# Substitutions in a 63-residue minibinder against a thiamine-binding protein domain

## The site and the starting design

A phenylalanine on a helix of the target lies exposed among charged neighbours, an oily foothold in an otherwise polar surface. The target is an archaeal thiamine-binding protein domain-containing protein. Everything said here about structure and binding comes from computational prediction, not from measurement.

Target sequence: MIIAEFSIIPIGTKTTAVGKYVKAAVKELEKQGSIRAKPEAMGTVIEAKNLGDLFKAVEKAHNSIFDLGLKRVVTEIKIDDRRDKEATIESKTKALK

Starting minibinder sequence: GDDDDDNAFMRIIIDSDDDTLTVHMIVIDENGDAREFSAELSSDGSRNASRVITELFRRYRRQ

Predicted starting complex, target first:
């Protein structure tokens, strides 16, 4: 499994409106049956079985914000690509304790 | 102990507007060596972030 952190920054909104765009992007991630998404305080953690599924899901979330009328969107993805160990959201969280 | 650390940490920035998609990718290998990749596509490419990211990742895997 691949673990990634997803953060999306809509550009051109009033600062107080960012939350609704972030929620819309997370909802789009949750629609992708190929990944598991867990919203956290500072971003959304994604578990995917391969990079292709991860990149497609992120693309759909990133583009969904444009469909809400925004003119510019910045997305950051940080990826921990472990090939010698199986990793899950739970195993990454436990290791931090 | 930590010889099972064949990990790559990647940070990818996707910056899109109506006409331009910019992707910047940083990969840090297990030795701590950083490699950077970037691509900029115009107009029709602004919605194809996954394809651009996949191509940059292939460049990383080749070299």
């Amino acid at each position: 499994m691949i673990i990634a952190e997803f953060s999306i920054i809509p550009i051109g909104t009033k600062t107080t409106a960012v939350g609704k765009y972030v929620k819309a992007a997370v909802k789009e991630l949750e629609k992708q049956g190929s990944i598991r998404a867990k919203p956290e305080a500072m971003g959304t953690v994604i578990e995917a079985k391969n990079l292709g599924d991860l990149f497609k899901a992120v693309e759909k979330a990133h583009n969904s914000i444009f469909d809400l009328g925004l003119k510019r969107v910045v997305t950051e993805i940080k990826i921990d690509d472990r090939r010698d160990k199986e990793a899950t959201i739970e195993s990454k969280t436990k290791a931090l304790k | 102990g930590d010889d099972d650390d064949d990990n790559a940490f990647m940070r990818i920035i996707i910056d899109s507007d109506d006409d331009t998609l910019t992707v910047h990718m940083i990969v840090i290998d297990e030795n701590g060596d950083a490699r950077e990749f970037s691509a900029e596509l115009s107009s029709d490419g602004s919605r194809n972030a996954s394809r651009v990211i996949t191509e940059l990742f292939r460049r990383y895997r080749r070299q």

That phenylalanine is target Phe55. Around it, the target's helices offer Leu51, Lys56, Glu59, His62, Asn63, Phe66 and Asp67. Beside them runs a strand, from Arg72 to Arg82, with an open edge. The site ends in a loop containing Arg83 and Asp84.

The binder meets this surface with two elements. Its first strand, residues 8 to 17, pairs backbone to backbone with the target strand, and Ile12 reaches Phe55 and Ile77. Its first helix, with the loop before it, covers the target helices: Arg47 forms a salt bridge with Asp67, while Ile53 rests against Phe55. An acidic tail, residues 2 to 6, precedes the strand. Each candidate below is compared with the incumbent, the best design up to that point.

## The binder helix and the middle of the strand

The first candidate carries Arg61→Asp, near the end of the binder helix. Arg61 has no lasting contact with the target. The candidate scores level with the incumbent, which stays in place. Asp61 also touches nothing consistently, although the backbone pairing of Ala8 with target Asp81 and the contact of Ile13 with Glu76 both drop out. A side chain that engages nothing probably has little to lose when its charge is reversed.

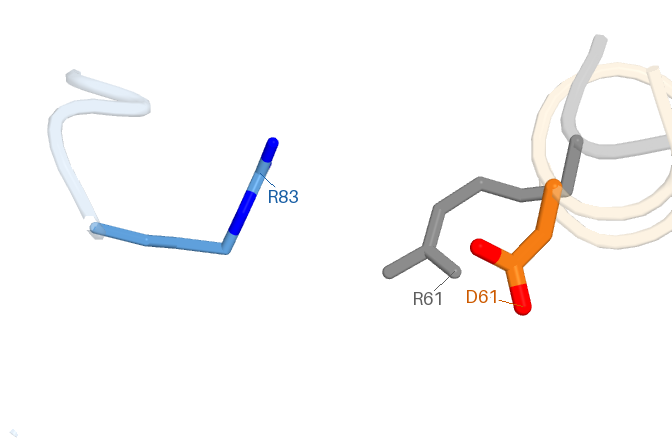
Close-up of binder Arg61→Asp, with the old side chain in gray, the new one in orange and target Arg83 in blue. Throughout, dashed lines are the polar contacts of just the one model drawn; the description keeps to bonds found in a majority of the models.

The next candidate is Ala49→Tyr, at the start of the helix. Ala49 lies against target Glu59 and hydrogen-bonds to it through its backbone. The candidate comes out behind in the prediction, and the incumbent is kept. Tyr49 retains both contacts, adds a side-chain hydrogen bond to the backbone of Val58 and touches His62. Meanwhile Ile12 loses Ile77, Ile13 loses Glu76 and Ser50 loses Lys56. The likely reason is size: the large ring seems to cost its neighbours more than it gains.

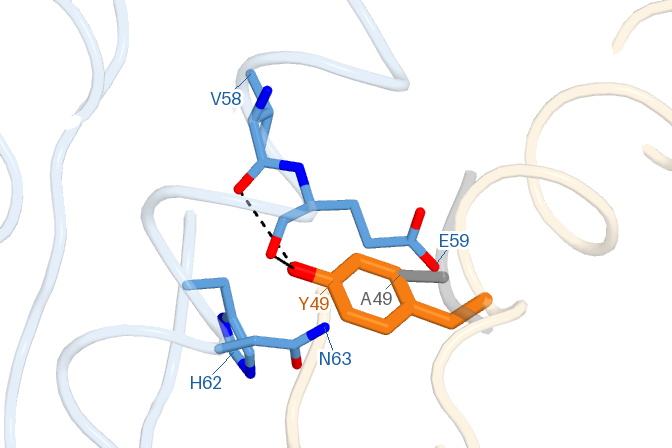
Close-up of binder Ala49→Tyr near target Val58, Glu59, His62 and Asn63.

Met10→Trp moves to the middle of the binder strand, where Met10 pairs with the backbone of target Ile79 and covers its side chain. This candidate is predicted to bind worse, so Met10 remains. Trp10 makes the same two contacts, but Ile13, Arg47 and Ser50 lose their contacts with Glu76, Asn63 and Lys56 respectively. The extra bulk appears to bring nothing new at this position.

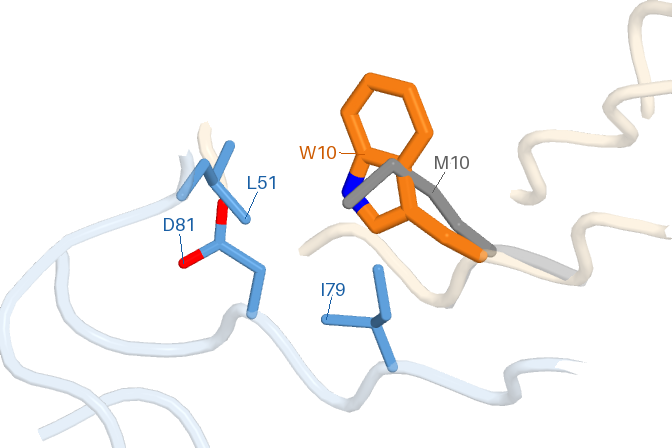
Close-up of binder Met10→Trp near target Leu51, Ile79 and Asp81.

## The loop before the helix and the helix's inner face

Ser46→Arg + Ser50→Lys changes one loop residue and one helix residue together. Ser46 only brushes target Asn63. Ser50 lies against Phe55, Lys56 and Glu59, and hydrogen-bonds to Glu59 through both its backbone and its side chain. The candidate scores above the incumbent and replaces it, so Arg46 and Lys50 are carried forward. Arg46 now reaches Phe66, while Lys50 keeps the packing and the backbone hydrogen bond but not the side-chain one. Longer reach at 46 and positive charge beside Glu59 at 50 may each help; the pair does not show which matters.

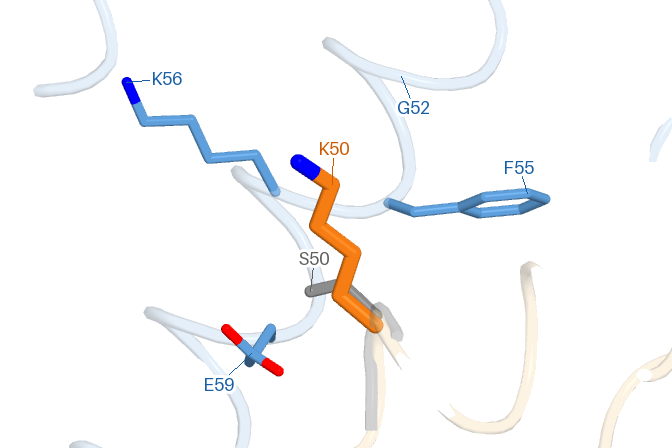
Close-up of binder Ser50→Lys near target Gly52, Phe55, Lys56 and Glu59.

Ile53→Met lies further along the helix, where Ile53 rests against target Phe55. The prediction puts this candidate on a par with the incumbent, which is retained. Met53 still covers Phe55. Around it, Arg46 gains a backbone hydrogen bond to Asn63 as Arg47 loses one, Ala49 regains its packing against Glu59, and contacts from Ser16 to His62 and Asp18 to Lys71 disappear. One flexible, nonpolar side chain probably substitutes adequately for another against an aromatic ring.

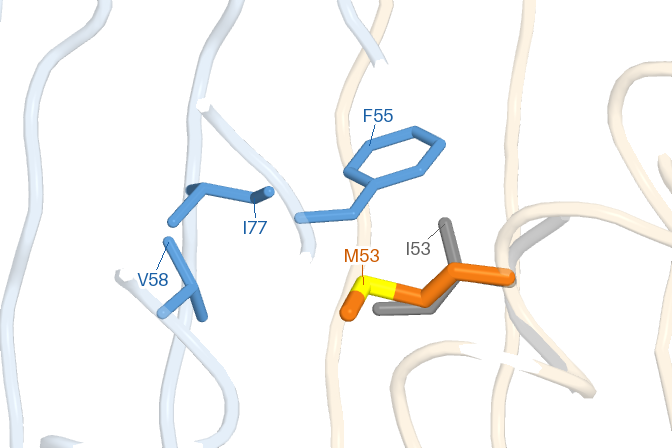
Close-up of binder Ile53→Met near target Phe55, Val58 and Ile77.

## The strand opposite Phe55 and the loop opposite Asp67

Asn7→Arg + Ile12→Met places one change just before the strand and one within it. Asn7 lies against target Arg82; Ile12 covers Phe55 and Ile77 and pairs with the backbone of Ile77. The candidate is expected to reduce affinity by a large margin, and neither substitution is kept. Arg7 makes only passing contact with Asp81 and Arg82. Met12 keeps Phe55 and the backbone pairing but loses its side-chain contact with Ile77, while Ile14 loses Thr75. Poorer filling of the space by Met12 is a plausible cause, though the effect of Arg7 cannot be separated from it.

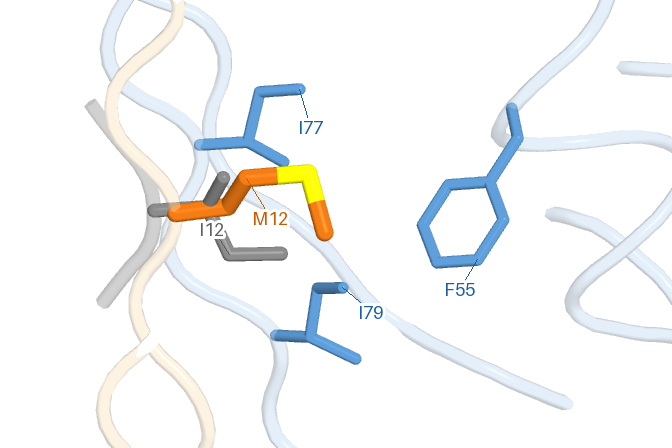
Close-up of binder Ile12→Met near target Phe55, Ile77 and Ile79.

Met10→Leu returns to the strand position facing target Ile79, which Met10 both pairs with and covers. This candidate is predicted to bind about as well as the incumbent, and Met10 stays. Leu10 preserves the backbone pairing, although its side chain no longer packs firmly against Ile79. Binder Arg61 also no longer sits close to the like-charged Arg83. Leucine is nonpolar and of similar size, which probably explains the small effect.

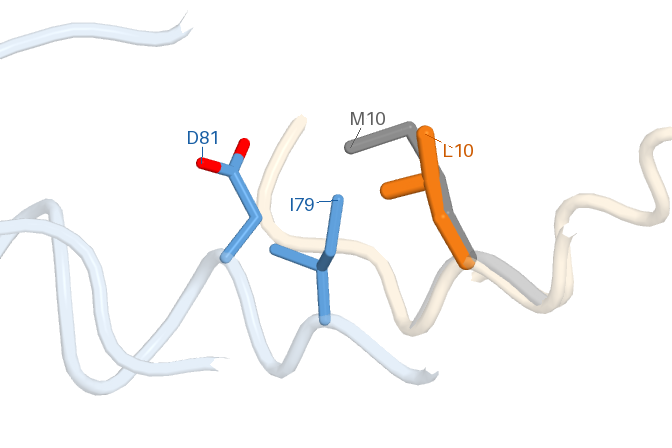
Close-up of binder Met10→Leu near target Ile79 and Asp81.

Phe9→Met + Arg47→Leu joins a strand change to a loop change. Phe9 lies against target Asp80. Arg47 packs against Asn63, hydrogen-bonds to it through its backbone and forms a salt bridge with Asp67. The candidate scores below the incumbent and is set aside. Met9 merely grazes Ile79. Leu47 keeps the backbone hydrogen bond and shifts onto Val58, Glu59 and His62, while Arg46 takes over the salt bridge to Asp67. Ile12, Ile14 and Lys50 lose contacts with Ile77, Thr75 and Phe55. Leucine cannot supply the charge that Arg47 offers, but with Arg46 compensating, the contacts explain the result only in part.

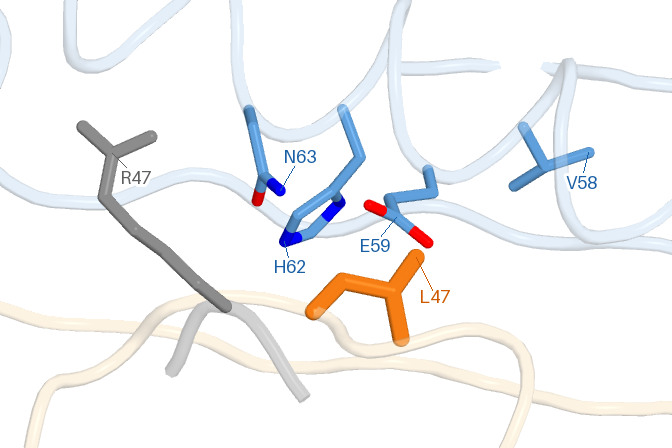
Close-up of binder Arg47→Leu, with the old binder laid onto the new pose, near target Val58, Glu59, His62 and Asn63.

Asp5→Asn + Met10→Leu combines a tail change with the leucine already seen alone. Asp5 has no lasting contact, and Met10 again pairs with and covers target Ile79. The candidate comes out behind in the prediction, leaving the incumbent unchanged. Asn5 touches nothing consistently and Leu10 keeps its pairing while leaning on Asp81, yet Arg47 loses its contacts with both Asn63 and Asp67. Because Leu10 alone is neutral, suspicion falls on Asn5 or on the combination. Removing a negative charge from a tail near target arginines may contribute, but no direct contact shows it.

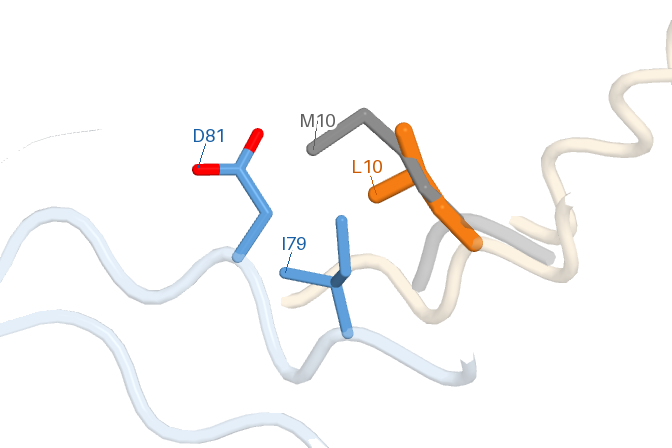
Close-up of binder Met10→Leu, from the candidate that also carries Asp5→Asn, near target Ile79 and Asp81.

## The acidic tail and the start of the strand

Ala8→Arg is a single substitution at the first strand position. Ala8 only skims target Ile79, Asp80 and Asp81. The candidate is expected to enhance affinity by a large margin and becomes the incumbent, so Arg8 joins Arg46 and Lys50. Arg8 pairs with the backbone of Asp81, packs against it and forms a salt bridge with it, despite lying near the like-charged Arg83. Nearby, Asp2 gains a salt bridge to Arg83, and the side chain of Asn7 hydrogen-bonds to Asp84 and to the backbone of Arg83. Arg11 loses its packing against Glu76. The opposite charges of Arg8 and Asp81 offer the simplest explanation.

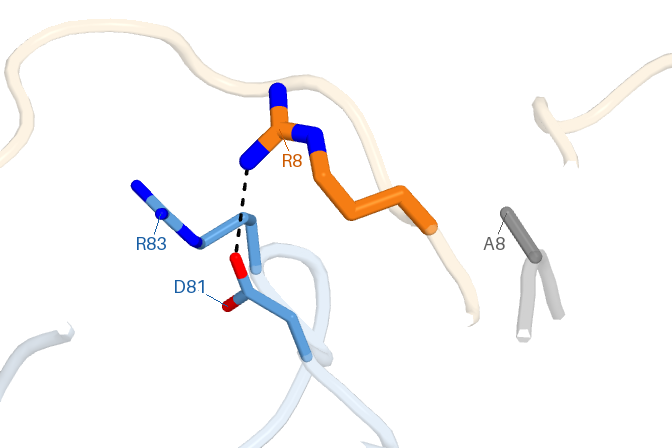
Close-up of binder Ala8→Arg near target Asp81 and Arg83.

Asp6→Glu lengthens an acidic side chain in the tail. Asp6 makes only light contact with target Asp81 and Arg83. The outcome is a tie with the incumbent, and Asp6 remains. Glu6 touches the same two residues just as lightly. With the charge unchanged, one extra carbon seems to make little difference.

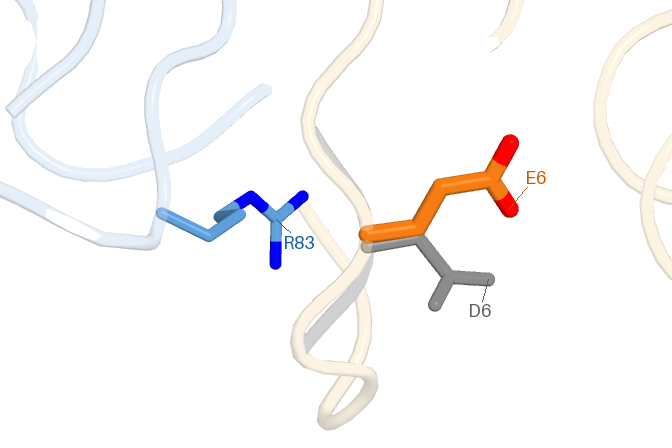
Close-up of binder Asp6→Glu near target Arg83.

Asn7→Glu + Ile12→Ala revisits two positions beside and within the strand. Asn7 packs against target Arg82 and hydrogen-bonds through its side chain to Asp84 and to the backbone of Arg83 and Asp84. Ile12 covers Phe55, Ile77 and Ile79 and pairs with Ile77. The candidate falls far below the incumbent in the prediction and is dropped. The model does not settle on a reliable placement for this binder, so no new contacts can be read. Alanine's loss of nonpolar bulk opposite Phe55 is a reasonable suspect, but the contribution of Glu7 remains unresolved.

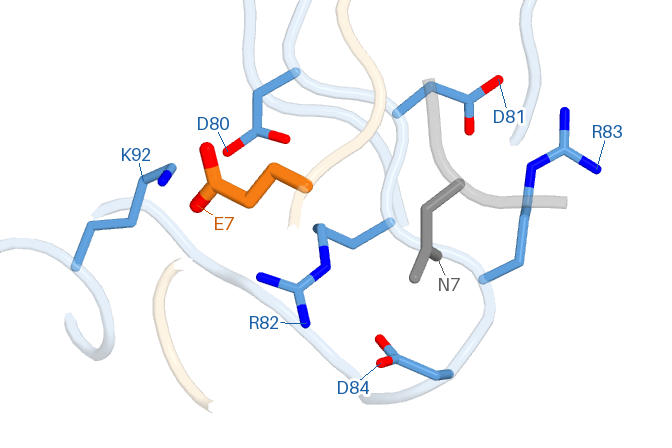
Close-up of binder Asn7→Glu, with the variant laid onto the earlier design's pose, near target Arg82, Arg83 and Asp84.

Asp2→Asn + Ile13→Phe pairs a tail residue with a strand residue. Asp2 packs against target Arg83 and forms a salt bridge with it, though it also sits near the like-charged Asp81. Ile13 lies against Glu76. The candidate is predicted to bind worse, and both original residues stay. Asn2 has no lasting contact, Phe13 still meets Glu76, and contacts from Ile14 to Thr75 and Arg47 to Phe66 vanish. Neutral asparagine cannot form the salt bridge, which may be part of the cost; the larger Phe13 is equally open to suspicion.

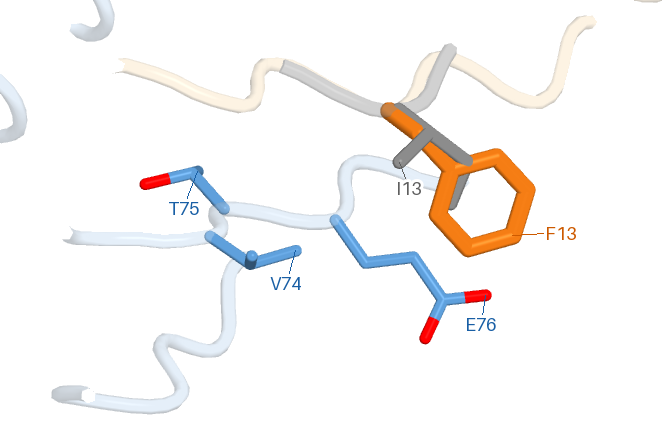
Close-up of binder Ile13→Phe near target Val74, Thr75 and Glu76.

Ile13→Val tests the same strand position alone, where Ile13 lies against target Glu76. This candidate is indistinguishable from the incumbent in the prediction, and Ile13 is retained. Val13 touches Val74, Thr75 and Glu76 only lightly. The salt bridge from Asp2 to Arg83 is absent here too, so its loss alone does not readily account for the previous result. Valine's close likeness to isoleucine probably explains the neutral outcome.

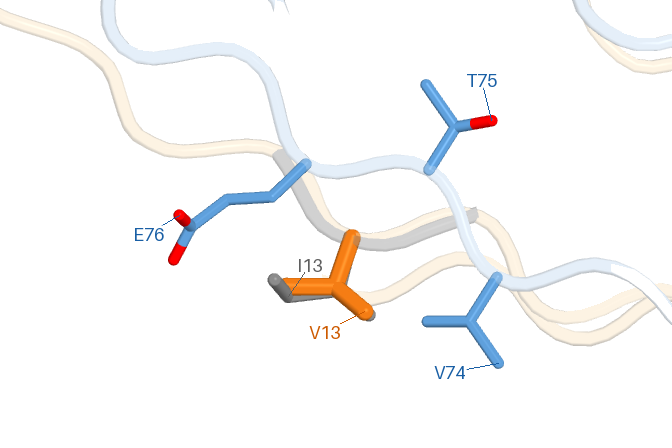
Close-up of binder Ile13→Val near target Val74, Thr75 and Glu76.

## The loop arginines and the ends of the helix contact

Arg46→Lys + Arg47→Glu alters two adjacent loop residues. Arg46 rests against target Phe66. Arg47 packs against Asn63 and Phe66, hydrogen-bonds to Asn63 through its backbone and forms a salt bridge with Asp67. The candidate is expected to reduce affinity strongly, and both arginines remain. Neither Lys46 nor Glu47 holds a lasting contact, and the loss extends to Asp2 with Arg83 and Ser16 with His62. Placing Glu47 near Asp67 sets two negative charges against each other, the likeliest problem, although Lys46 may add to it.

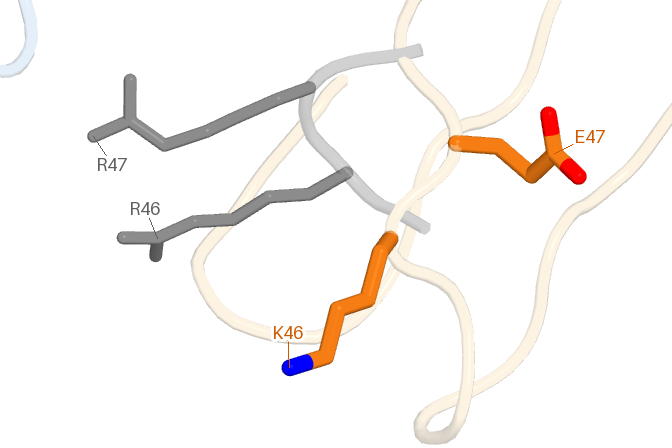
Close-up of binder Arg46→Lys and Arg47→Glu, with the old binder laid onto the new pose and no target residue close enough to be drawn.

Ala49→Asp + Phe57→Ala changes both ends of the helix's contact surface. Ala49 hydrogen-bonds to target Glu59 through its backbone; Phe57 covers Leu51. The candidate scores far below the incumbent, which is unchanged. Asp49 makes no lasting contact, and Ala57 now lies against Phe55. At a distance, Arg8 loses its packing and salt bridge with Asp81, and Asp2 loses Arg83. Negative charge beside Glu59 is a likely liability, but the missing aromatic ring at 57 could matter as well.

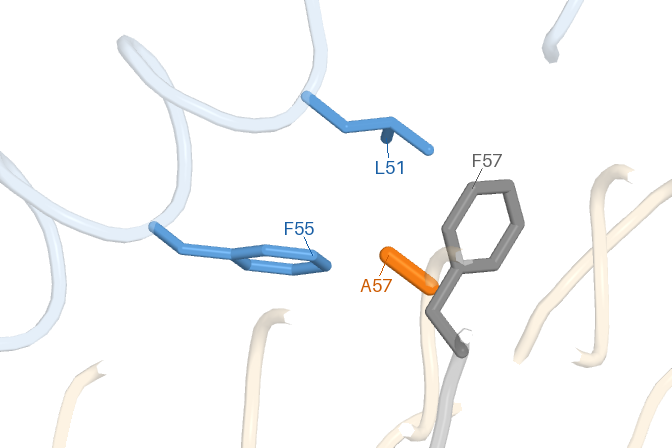
Close-up of binder Phe57→Ala near target Leu51 and Phe55.

## The far end of the strand and its flanks

Asp17→Tyr sits at the far end of the binder strand, where Asp17 packs against target Arg72. The candidate matches the incumbent in the prediction, and Asp17 is kept. Tyr17 packs against Arg72 as well. An aromatic ring can sit favourably beside a positively charged side chain, which may offset the lost negative charge.

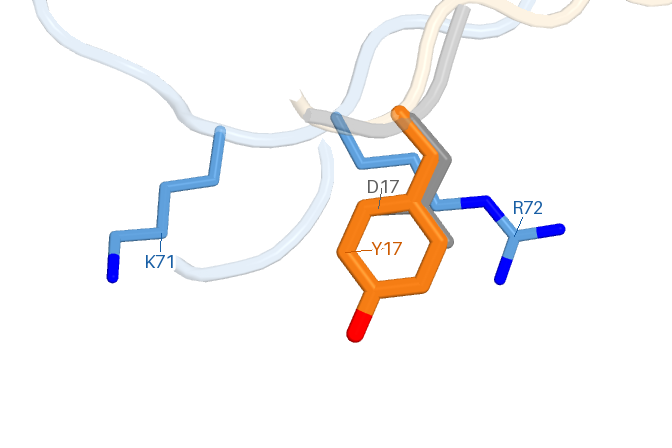
Close-up of binder Asp17→Tyr near target Lys71 and Arg72.

Asp18→Asn + Arg46→Gln alters the loop after the strand and the loop before the helix. Asp18 pairs with the backbone of target Lys71, while Arg46 rests against Phe66. The prediction shows no meaningful change, and the incumbent stands. Asn18 keeps the pairing and adds contact with the Lys71 side chain; Gln46 still reaches Phe66. The preserved contacts fit the neutral result, though small opposing effects could be hidden in the pair.

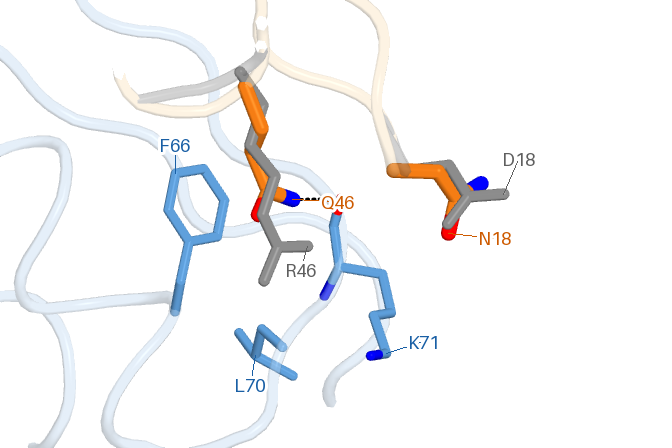
Close-up of binder Arg46→Gln and Asp18→Asn near target Phe66, Leu70 and Lys71.

Phe9→Trp + Ser16→Leu changes two strand positions. Phe9 lies against target Ile79. Ser16 hydrogen-bonds to His62, packs against His62 and Phe66, and pairs with the backbone of Val73. The candidate is predicted to bind far worse and is not adopted. Trp9 shifts onto Lys78. Leu16 keeps its packing and pairing but loses the hydrogen bond, and Arg8 loses both its packing and its salt bridge with Asp81. Leucine cannot replace serine's polar contact with His62, a probable part of the cost, while the share due to Trp9 is unknown.

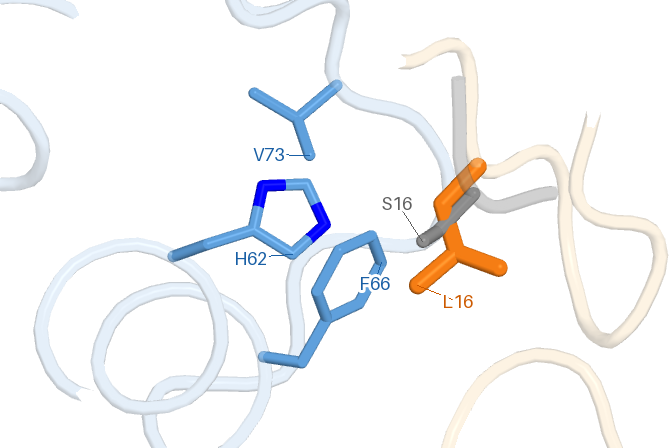
Close-up of binder Ser16→Leu near target His62, Phe66 and Val73.

## The resulting design

The best design overall is the incumbent carrying Ala8→Arg, Ser46→Arg and Ser50→Lys. It scores far above the starting design in the prediction, and its modelled interface is confident.

Final minibinder sequence: GDDDDDNRFMRIIIDSDDDTLTVHMIVIDENGDAREFSAELSSDGRRNAKRVITELFRRYRRQ

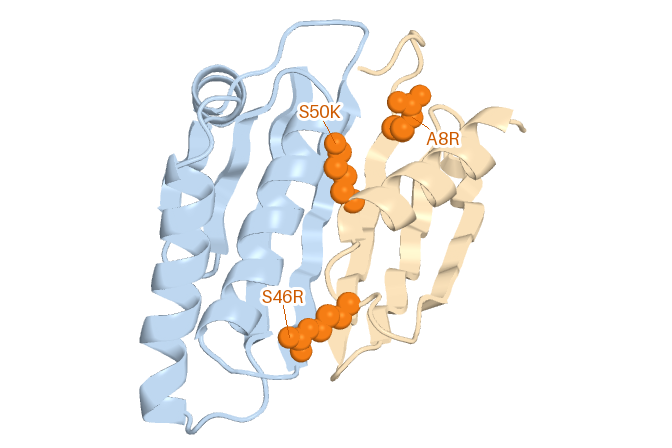
The whole final complex, with the target in pale blue, the binder in pale orange and the side chains that differ from the start as orange spheres.

## What this target wants from a binder

The predictions favor a strand that pairs along the target's open edge and a helix that covers Phe55 and Glu59. The clearest single lesson is at position 8, where arginine meets target Asp81 and alanine leaves it largely unused. At position 47, arginine suits Asp67 and Asn63; leucine and glutamate both fare worse there, though each is tested alongside another change.

Opposite Phe55 and Ile77, position 12 appears to need the full nonpolar bulk of isoleucine. Methionine and alanine accompany large predicted losses, but position 7 changes both times, so asparagine at 7 may matter too. Position 10 accepts methionine or leucine but not tryptophan. Position 53 accepts isoleucine or methionine, and position 13 isoleucine or valine. Phenylalanine at 9 and 57 and serine at 16 are best kept, with the caution that their replacements are tested only in pairs.

Position 49 favors a small residue: tyrosine alone is worse, and aspartate does badly in a pair. Lysine at 50 and arginine at 46 arrive together, so their separate value is unproven; glutamine at 46 looks tolerable. In the tail, negative charge suits the neighbouring target arginines. Glutamate serves as well as aspartate at 6, while asparagine at 2 or 5 appears only in weaker pairs. Positions 17, 18 and 61 look permissive to the changes tried.

What the predictions advise against is acidic side chains facing Glu59 or Asp67, oversized rings at 10 and 49, and reduced nonpolar bulk opposite Phe55.